A nanobody against a Stenotrophomonas HigA antidote protein

The surface this nanobody covers is a mostly helical patch on a HigA-family addiction module antidote protein from an unclassified Stenotrophomonas. Aromatic and aliphatic side chains form its middle, with acidic residues along the edges. All structures and binding changes described here come from computation, and none has been checked by measurement.

The target, which may be one domain of the full protein, is: MNSRVHPKSTRRAPVTPPRSKQLLPPHPGDILSEDFMRPLKLSGRALACAIGVSPTRIATIASGKAAITADTAIRLGRYFDTSPWFWMNLQVRFDLESAQVQASETAGRILRYDSRGLPTW

The starting nanobody, a VHH of 113 residues, is: QVQLQESGGGLVQPGGSLRLSCAASGTTFPIIFMGWYRQAPGKERELVASILKRGYTDYAESVEGRFTISRDNVKNTLYLQMNSLKPEDTAMYYCRDFRNGSWGQGTQVTVSS

Modelled complex:
């Protein structure tokens, strides 16, 4: 895998400095696989069986290809004795930070709400 | 099996600070996942903050920006720095390692004027 940060991620906007070396949160699936499953020697199939979901759902989450949903967060929270919020917060942080990298220019062009200029209804 | 002992609670005025400690002892290292929980009278126990061995942290929304969880892997100690305390933070505070299913006795934090 190429780990080099490419400064030319923008398509048509003025050149923005690349965000190299910024520590992004890991995908929640990395947390699941590296901080829970691997140390506990818990296979994806065993986990899927334990929480009543398909092995494919666990595999796609653990590889970073699928998000943790609220349903999965509740199940993981019960099994691992965390709150469901532990998993949901990891997912939200990952989603926002990833989206901010991709959307920073577009979001910067959105004007803030200003009621002083709006017509009266 | 890891033994956990909470300390550092007390009575403090609103806006004050406390630092909770959770000493881990036993033969099992490293501790992978640890968290602080709290339980106010008549309420369910809730996760306040958590930290993974790799240092990633997460916080309940009600304490974000005011509390800081940290760990000292050399001393096997978990900390919770609580700043800008409010009366609603009054609770018994517990630390927990995921692999240990038992709760300790906790340490009482009381915030009142």
């Amino acid at each position: 895998m190429n780990s080099r940060v490419h400064p030319k991620s923008t398509r048509r906007a003025p050149v923005t400095p690349p965000r190299s070396k910024q520590l992004l949160p890991p995908h929640p699936g990395d947390i699941l696989s590296e901080d829970f499953m691997r140390p506990l020697k818990l296979s994806g199939r065993a986990l899927a069986c334990a929480i009543g979901v398909s092995p494919t759902r666990i595999a796609t989450i653990a590889s970073g290809k699928a998000a943790i949903t609220a349903d999965t967060a509740i199940r993981l929270g019960r099994y691992f004795d965390t709150s469901p919020w532990f998993w949901m917060n990891l997912q939200v942080r990952f989603d926002l930070e990833s989206a901010q990298v991709q959307a920073s220019e577009t979001a910067g062009r959105i004007l803030r709400y200003d009621s002083r200029g709006l017509p009266t209804w | 099996q890891v033994q956990l002992q909470e300390s550092g609670g007390g009575l403090v005025q609103p806006g004050g600070s406390l630092r909770l400690s959770c000493a881990a002892s036993g033969t099992t290292f490293p501790i992978i996942f640890m968290g602080w929980y709290r339980q106010a009278p008549g309420k369910e126990r809730e996760l306040v903050a958590s930290i993974l061995k790799r240092g990633y942290t997460d916080y309940a929304e009600s304490v974000e920006g005011r509390f800081t969880i940290s760990r000292d892997n050399v001393k096997n100690t978990l900390y919770l720095q609580m700043n800008s305390l409010k009366p609603e933070d009054t609770a018994m505070y517990y630390c927990r390692d995921f692999r240990n299913g038992s709760w300790g006795q906790g340490t009482q934090v009381t915030v009142s004027s």

Numbering runs sequentially along each chain and follows no antibody scheme. On the target, a helical stretch carries D30, I31, D35, F36, P39 and L40. Alongside it, helical F80 leads through the D81–T82–S83 loop to W85, F86 and L90, again in helix.

In the starting model, the binder's CDR1 places I32 against target P39 and F33 against F36, T82 and F86. From CDR2, L52 and Y56 make nonpolar contacts, while R54 pairs with target D30 and D35. From CDR3, R96 pairs with target D81, and F98 and R99 both reach L40. Each step mutates the baseline, meaning the best design so far, and is compared with it.

Step 1. Y56V shortens a CDR2 tyrosine that rests on target I31. The variant's affinity is estimated to be close to that of the baseline. The valine only grazes target I31 and L90, but the nanobody shifts and its L47 comes against target T82. That new contact may offset the smaller side chain, or the ring may contribute little at this stage. The starting design remains the baseline.

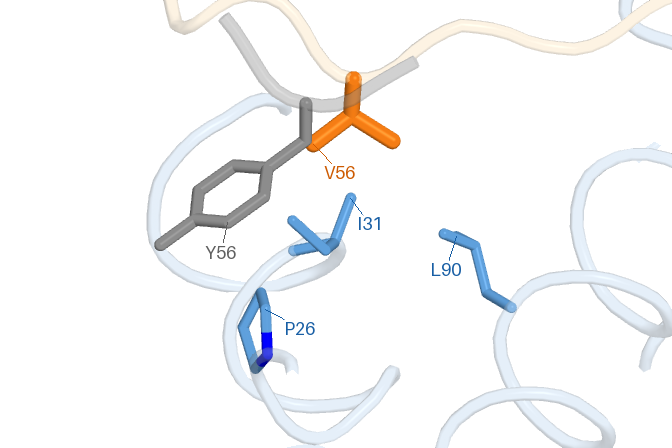
Y56V near target P26, I31 and L90, with the old side chain gray, the new one orange and target residues blue, as in all the close-ups. Dashes in these pictures mark polar contacts in a single prediction; the discussion ignores those that don't recur across predictions.

Step 2. Y56F removes only the hydroxyl from the same tyrosine, keeping the ring that lies on target I31. Binding holds steady in the model, although the variant has no reliable placement on the target. The hydroxyl seems dispensable, but without dependable contacts that is a weak inference. The tyrosine stays.

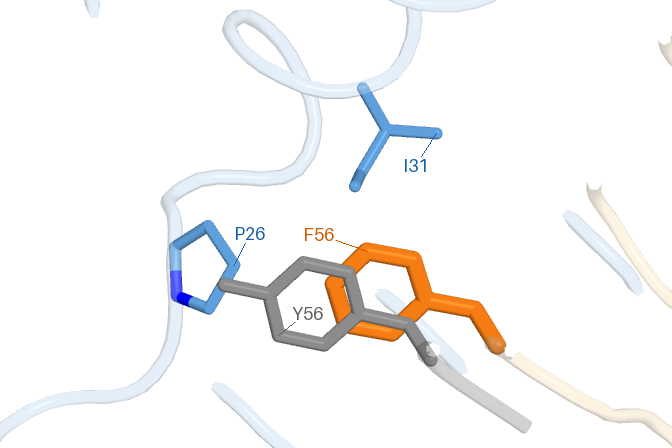
Y56F beside target P26 and I31.

Step 3. Y59N replaces a CDR2 tyrosine that has no consistent contact with the target. Predicted binding is about level with the baseline. The asparagine makes no lasting contact either, though the nanobody moves and its F98 leaves target D81. A side chain outside the interface plausibly has little to gain or lose, and the mutation is not kept.

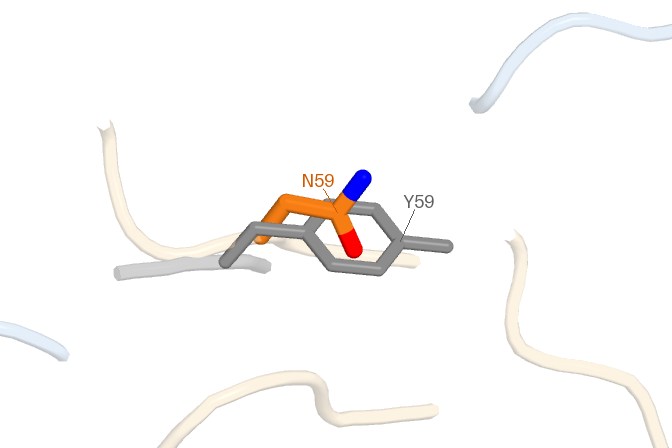
Y59N, with no target residue near enough to be drawn.

Step 4. S50R and F98P come together. In CDR2, S50 makes no regular target contact, whereas F98 in CDR3 lies against target L40, F80 and D81. The double mutant's affinity is estimated to be similar to the baseline's. R50 hydrogen bonds to the backbone of target F80, and P98 is out of contact. In the shifted complex, binder F33 reaches target L40 and binder D58 reaches T82, while the salt bridge from binder R96 to D81 disappears. Gains and losses may cancel, but the mutations cannot be judged separately. Neither is carried forward.

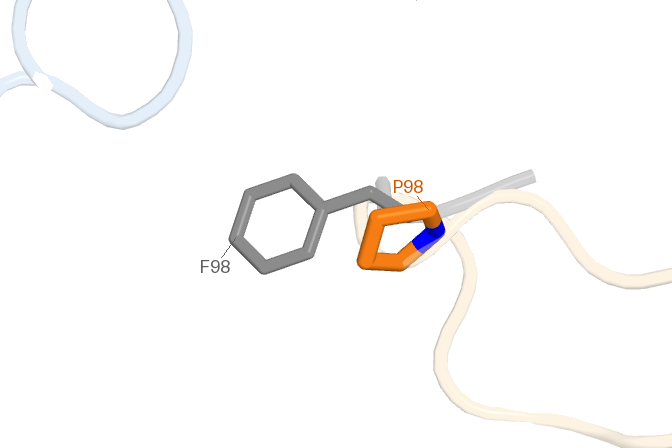
F98P, with the old binder laid onto the new pose and no target residue close enough to show.

Step 5. R99F puts an aromatic ring in place of a CDR3 arginine that leans on target L40. Binding rises, according to the model. The nanobody repositions, and F99 lies across target D35, F36, P39 and L40. This is a largely nonpolar shelf, and a flat, rigid ring probably covers it better than a flexible chain with a charged tip. The R99F design becomes the baseline.

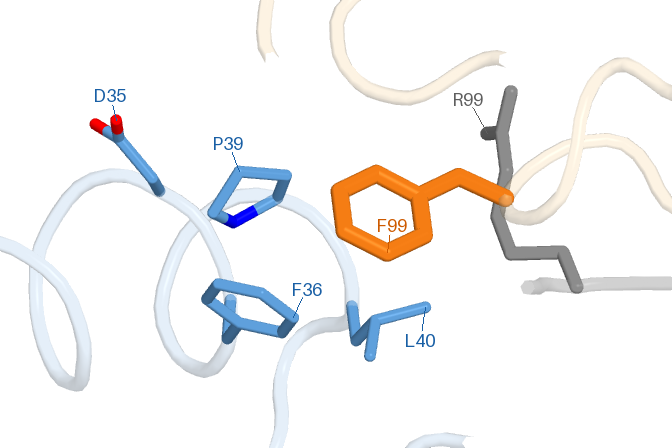
R99F against target D35, F36, P39 and L40.

Step 6. D58T changes a CDR2 aspartate that, in this baseline, hydrogen bonds to both the backbone and side chain of target S83 and touches F86. Predicted binding deteriorates sharply, and no trustworthy complex emerges. A carboxylate can accept hydrogen bonds from a backbone amide and a hydroxyl at once, which the shorter reach of threonine's single hydroxyl probably cannot reproduce. D58 is retained.

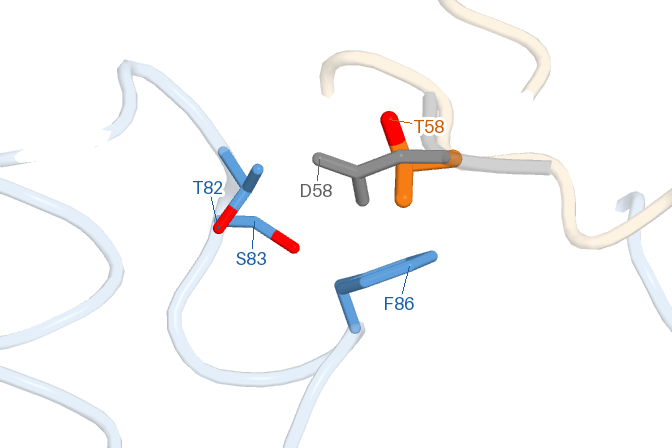
D58T near target T82, S83 and F86, with the variant laid onto the earlier design's pose.

Step 7. N100R lengthens a CDR3 residue that has no stable contact with the target and gives it a positive charge. The variant's affinity is estimated to be far below the baseline's, and its position on the target is uncertain. The contacts do not explain this. An indirect effect on the loop carrying F99 is possible, and the baseline is unchanged.

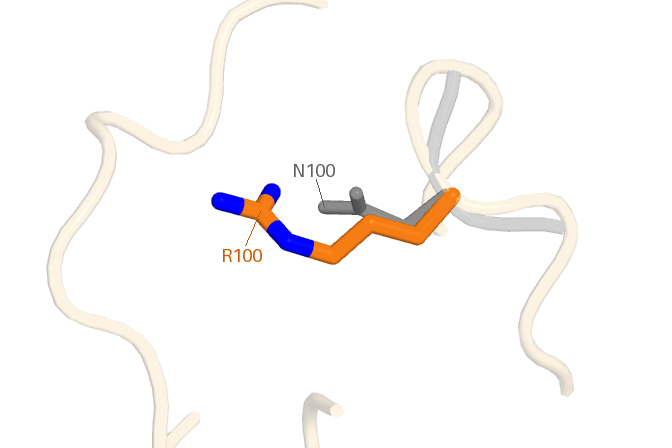
N100R laid onto the earlier design's pose, with no target residue within drawing range.

Step 8. R54P replaces the CDR2 arginine that forms salt bridges with target D30 and D35. Modelled binding drops steeply, with no dependable docking. Proline has no charge to offer these aspartates and also restricts the backbone, so lost charge pairing, a distorted loop or both could be responsible. The arginine stays.

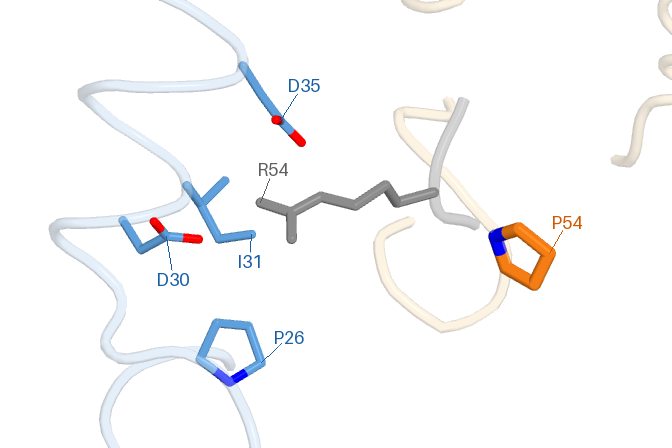
R54P near target D30, I31 and D35, with the variant laid onto the earlier design's pose.

Step 9. F99I exchanges the ring on target D35, F36, P39 and L40 for a branched aliphatic side chain. Binding is predicted to be much weaker than the baseline's, and the model settles on no clear arrangement. Isoleucine is hydrophobic too, so that property alone seems insufficient. It probably lacks the reach and flat face needed to span the shelf, and F99 is kept.

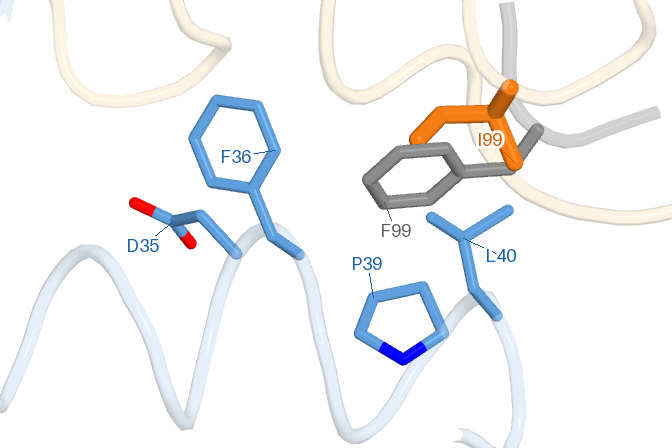
F99I beside target D35, F36, P39 and L40.

Step 10. Y56E and D58Y alter CDR2 together. In this baseline Y56 rests on target I31, F86 and L90, while D58 hydrogen bonds to S83 and touches F86. The pair's affinity is estimated to be far lower than the baseline's, with no reliable complex to inspect. Glutamate would bring charge onto a nonpolar patch, and tyrosine would put a bulky ring where a carboxylate fits. Either could account for the loss, and both are discarded.

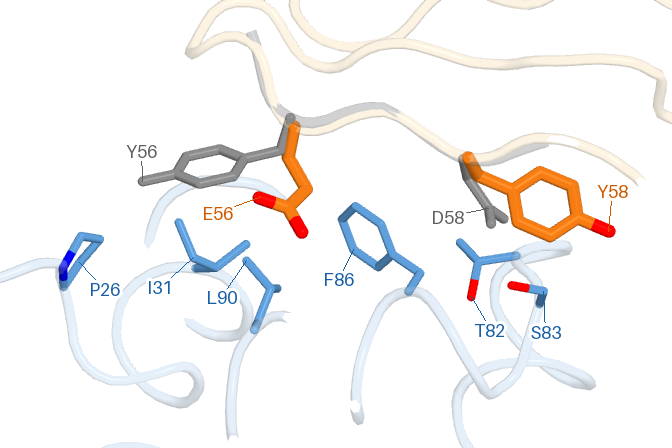
Y56E and D58Y near target I31, S83, F86 and L90, with the variant laid onto the earlier design's pose.

Step 11. L52D places a carboxylate at the CDR2 position where leucine nestles against target D35, F36 and F86. Binding falls heavily in the model, and the variant cannot be placed with confidence. The aspartate would probably have to shed water between aromatic rings while facing the like charge of D35. The leucine remains.

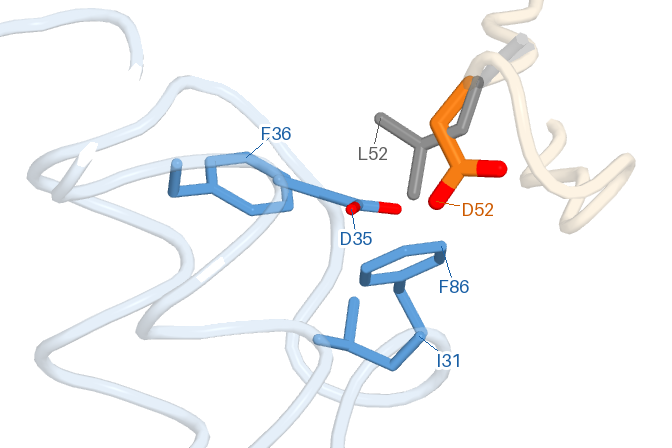
L52D among target I31, D35, F36 and F86, with the variant laid onto the earlier design's pose.

Step 12. F99M substitutes a long, flexible nonpolar chain for the ring covering target D35, F36, P39 and L40. Predicted binding is much poorer than the baseline's, and the docking is unresolved. Methionine has more reach than isoleucine, so length is unlikely to be the whole story. Taken with arginine and isoleucine, it suggests that this shelf prefers a broad aromatic face. F99 stays.

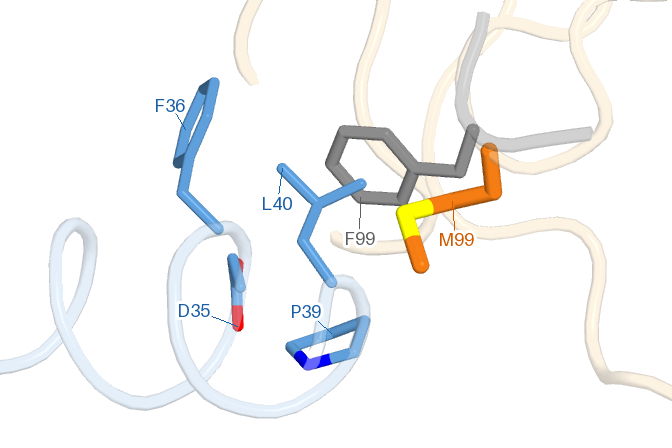
F99M beside target D35, F36, P39 and L40.

Step 13. I32D is combined with N100R. In this baseline, I32 of CDR1 only brushes target D35, and N100 is out of contact. The variant's affinity is estimated to be higher than the baseline's. D32 sits against target P39, while R100 has no persistent contact. Since N100R alone fared badly on the same baseline, D32 evidently makes the difference in this pairing, though it is never tested by itself. The contacts say little about why, and charge balance within the binder is only a guess. Both mutations join the baseline.

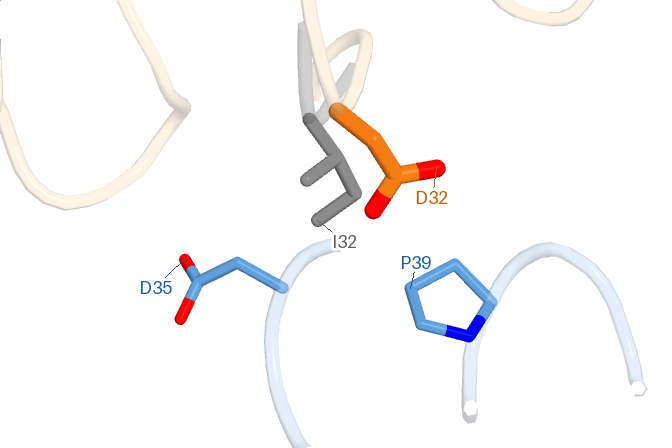
I32D next to target D35 and P39.

Step 14. F33R replaces the CDR1 phenylalanine that now touches target F36 and T82. Binding rises substantially, according to the model. R33 still lies against F36 and adds hydrogen bonds to the backbone of target F80 and D81. Binder Y56 also comes against target F86 and binder D58 fits more closely on S83, while binder R96 and F98 let go of D81. Arginine probably suits this spot because its aliphatic stem can rest on the ring while its guanidinium reaches backbone carbonyls at the end of a helix. The mutation is carried forward.

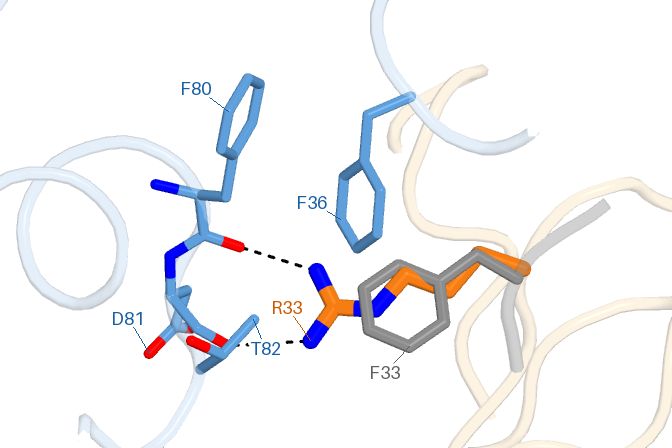
F33R with target F36, F80, D81 and T82.

Step 15. D58T is made on the new baseline, where the aspartate hydrogen bonds to the backbone and side chain of target S83 and lies against S83 and F86. Predicted binding deteriorates markedly. The threonine touches target T82 and F86 and keeps a hydrogen bond to the S83 side chain, but loses the backbone bond and the close fit on S83. This supports the reading from step 6 that a hydroxyl does only part of the carboxylate's job. D58 stays.

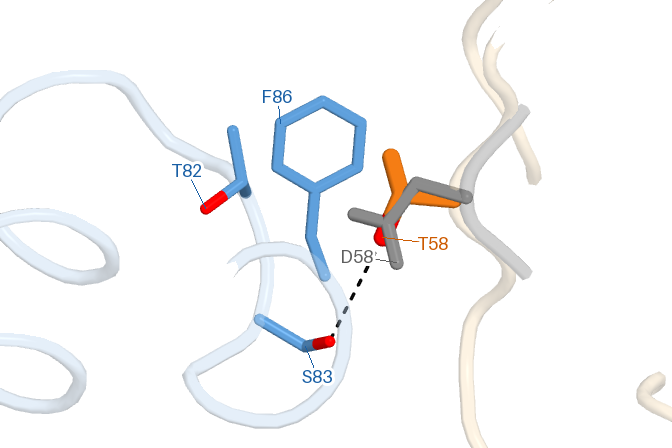
D58T against target T82, S83 and F86.

Step 16. D32S and R33Y change neighbors in CDR1. D32 rests on target P39, and R33 lies on F36 while hydrogen bonding to the backbone of F80 and D81. The variant's affinity is estimated to be far below the baseline's. S32 only skims P39, and Y33 keeps F36 and the D81 backbone bond but not the one to F80. Binder R96 and F98 regain their contacts with target D81, apparently without making up the difference. Losing the F80 bond is a plausible cause, but the serine may share the blame. Neither mutation is kept.

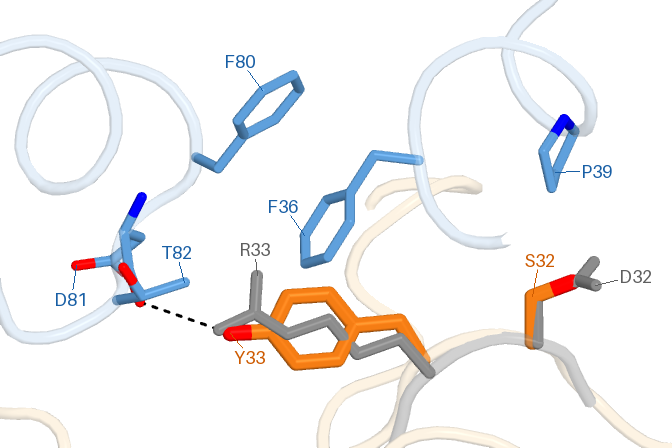
D32S and R33Y near target F36, P39, F80 and D81.

Step 17. G55Q and D58Q introduce glutamines into CDR2. G55 has no sustained target contact, whereas D58 hydrogen bonds to target S83 and touches F86. Modelled binding drops sharply, and no convincing complex is found. Glutamine is longer than aspartate and uncharged, so it may fit S83 poorly, while replacing glycine could strain the turn. The effects cannot be separated, and the baseline stands.

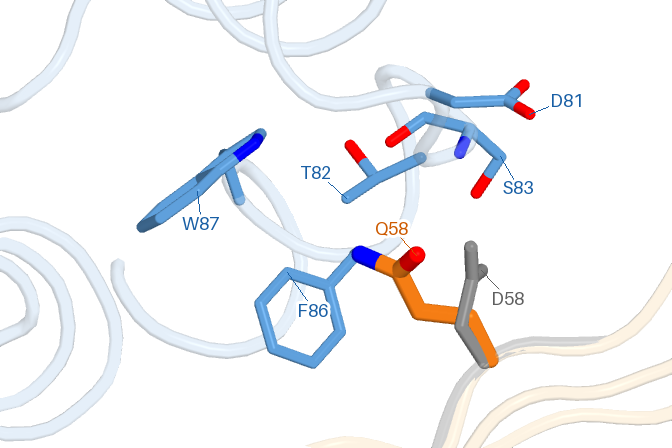
D58Q near target T82, S83 and F86, with the variant laid onto the earlier design's pose.

The best design overall is the one from step 14, carrying I32D, F33R, R99F and N100R. Its interface is modelled with confidence, and it is predicted to bind far better than the starting nanobody.

Its sequence is: QVQLQESGGGLVQPGGSLRLSCAASGTTFPIDRMGWYRQAPGKERELVASILKRGYTDYAESVEGRFTISRDNVKNTLYLQMNSLKPEDTAMYYCRDFFRGSWGQGTQVTVSS

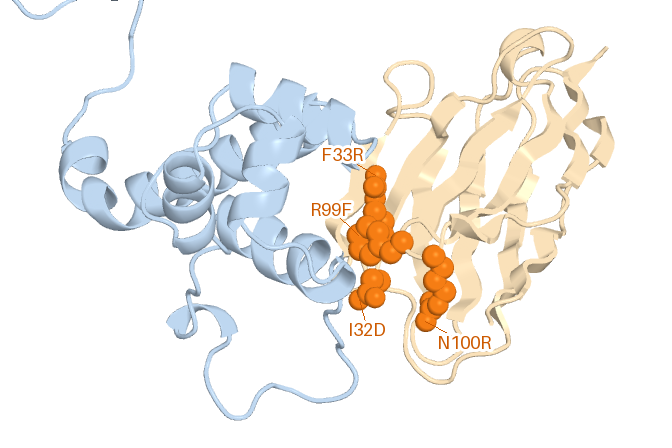
The whole final complex, with the target pale blue, the binder pale orange and the side chains that differ from the start as orange spheres.

On the nonpolar part of this target, the predictions favor an aromatic ring at binder position 99, across target F36, P39 and L40, and leucine at 52, against F36 and F86. Binder Y56 covers target P26, I31, F86 and L90 in the final model, although valine and phenylalanine were tolerated there in the starting design.

Around that center, they favor well-placed polar groups: arginine at binder position 33 for the backbone of target F80 and D81, arginine at 54 for D30 and D35, and aspartate at 58 for S83. Binder D32, on target P39, is supported only in company with R100. Framework residues Y37 and E61 hydrogen bond to target D81 and W85 respectively, but their worth is untested, and the salt bridge from binder R96 to D81 appears expendable.

The predictions argue against aliphatic substitutes for the ring at binder position 99, a negative charge at 52, proline at 54, giving up the carboxylate at 58, and introducing R100 without D32.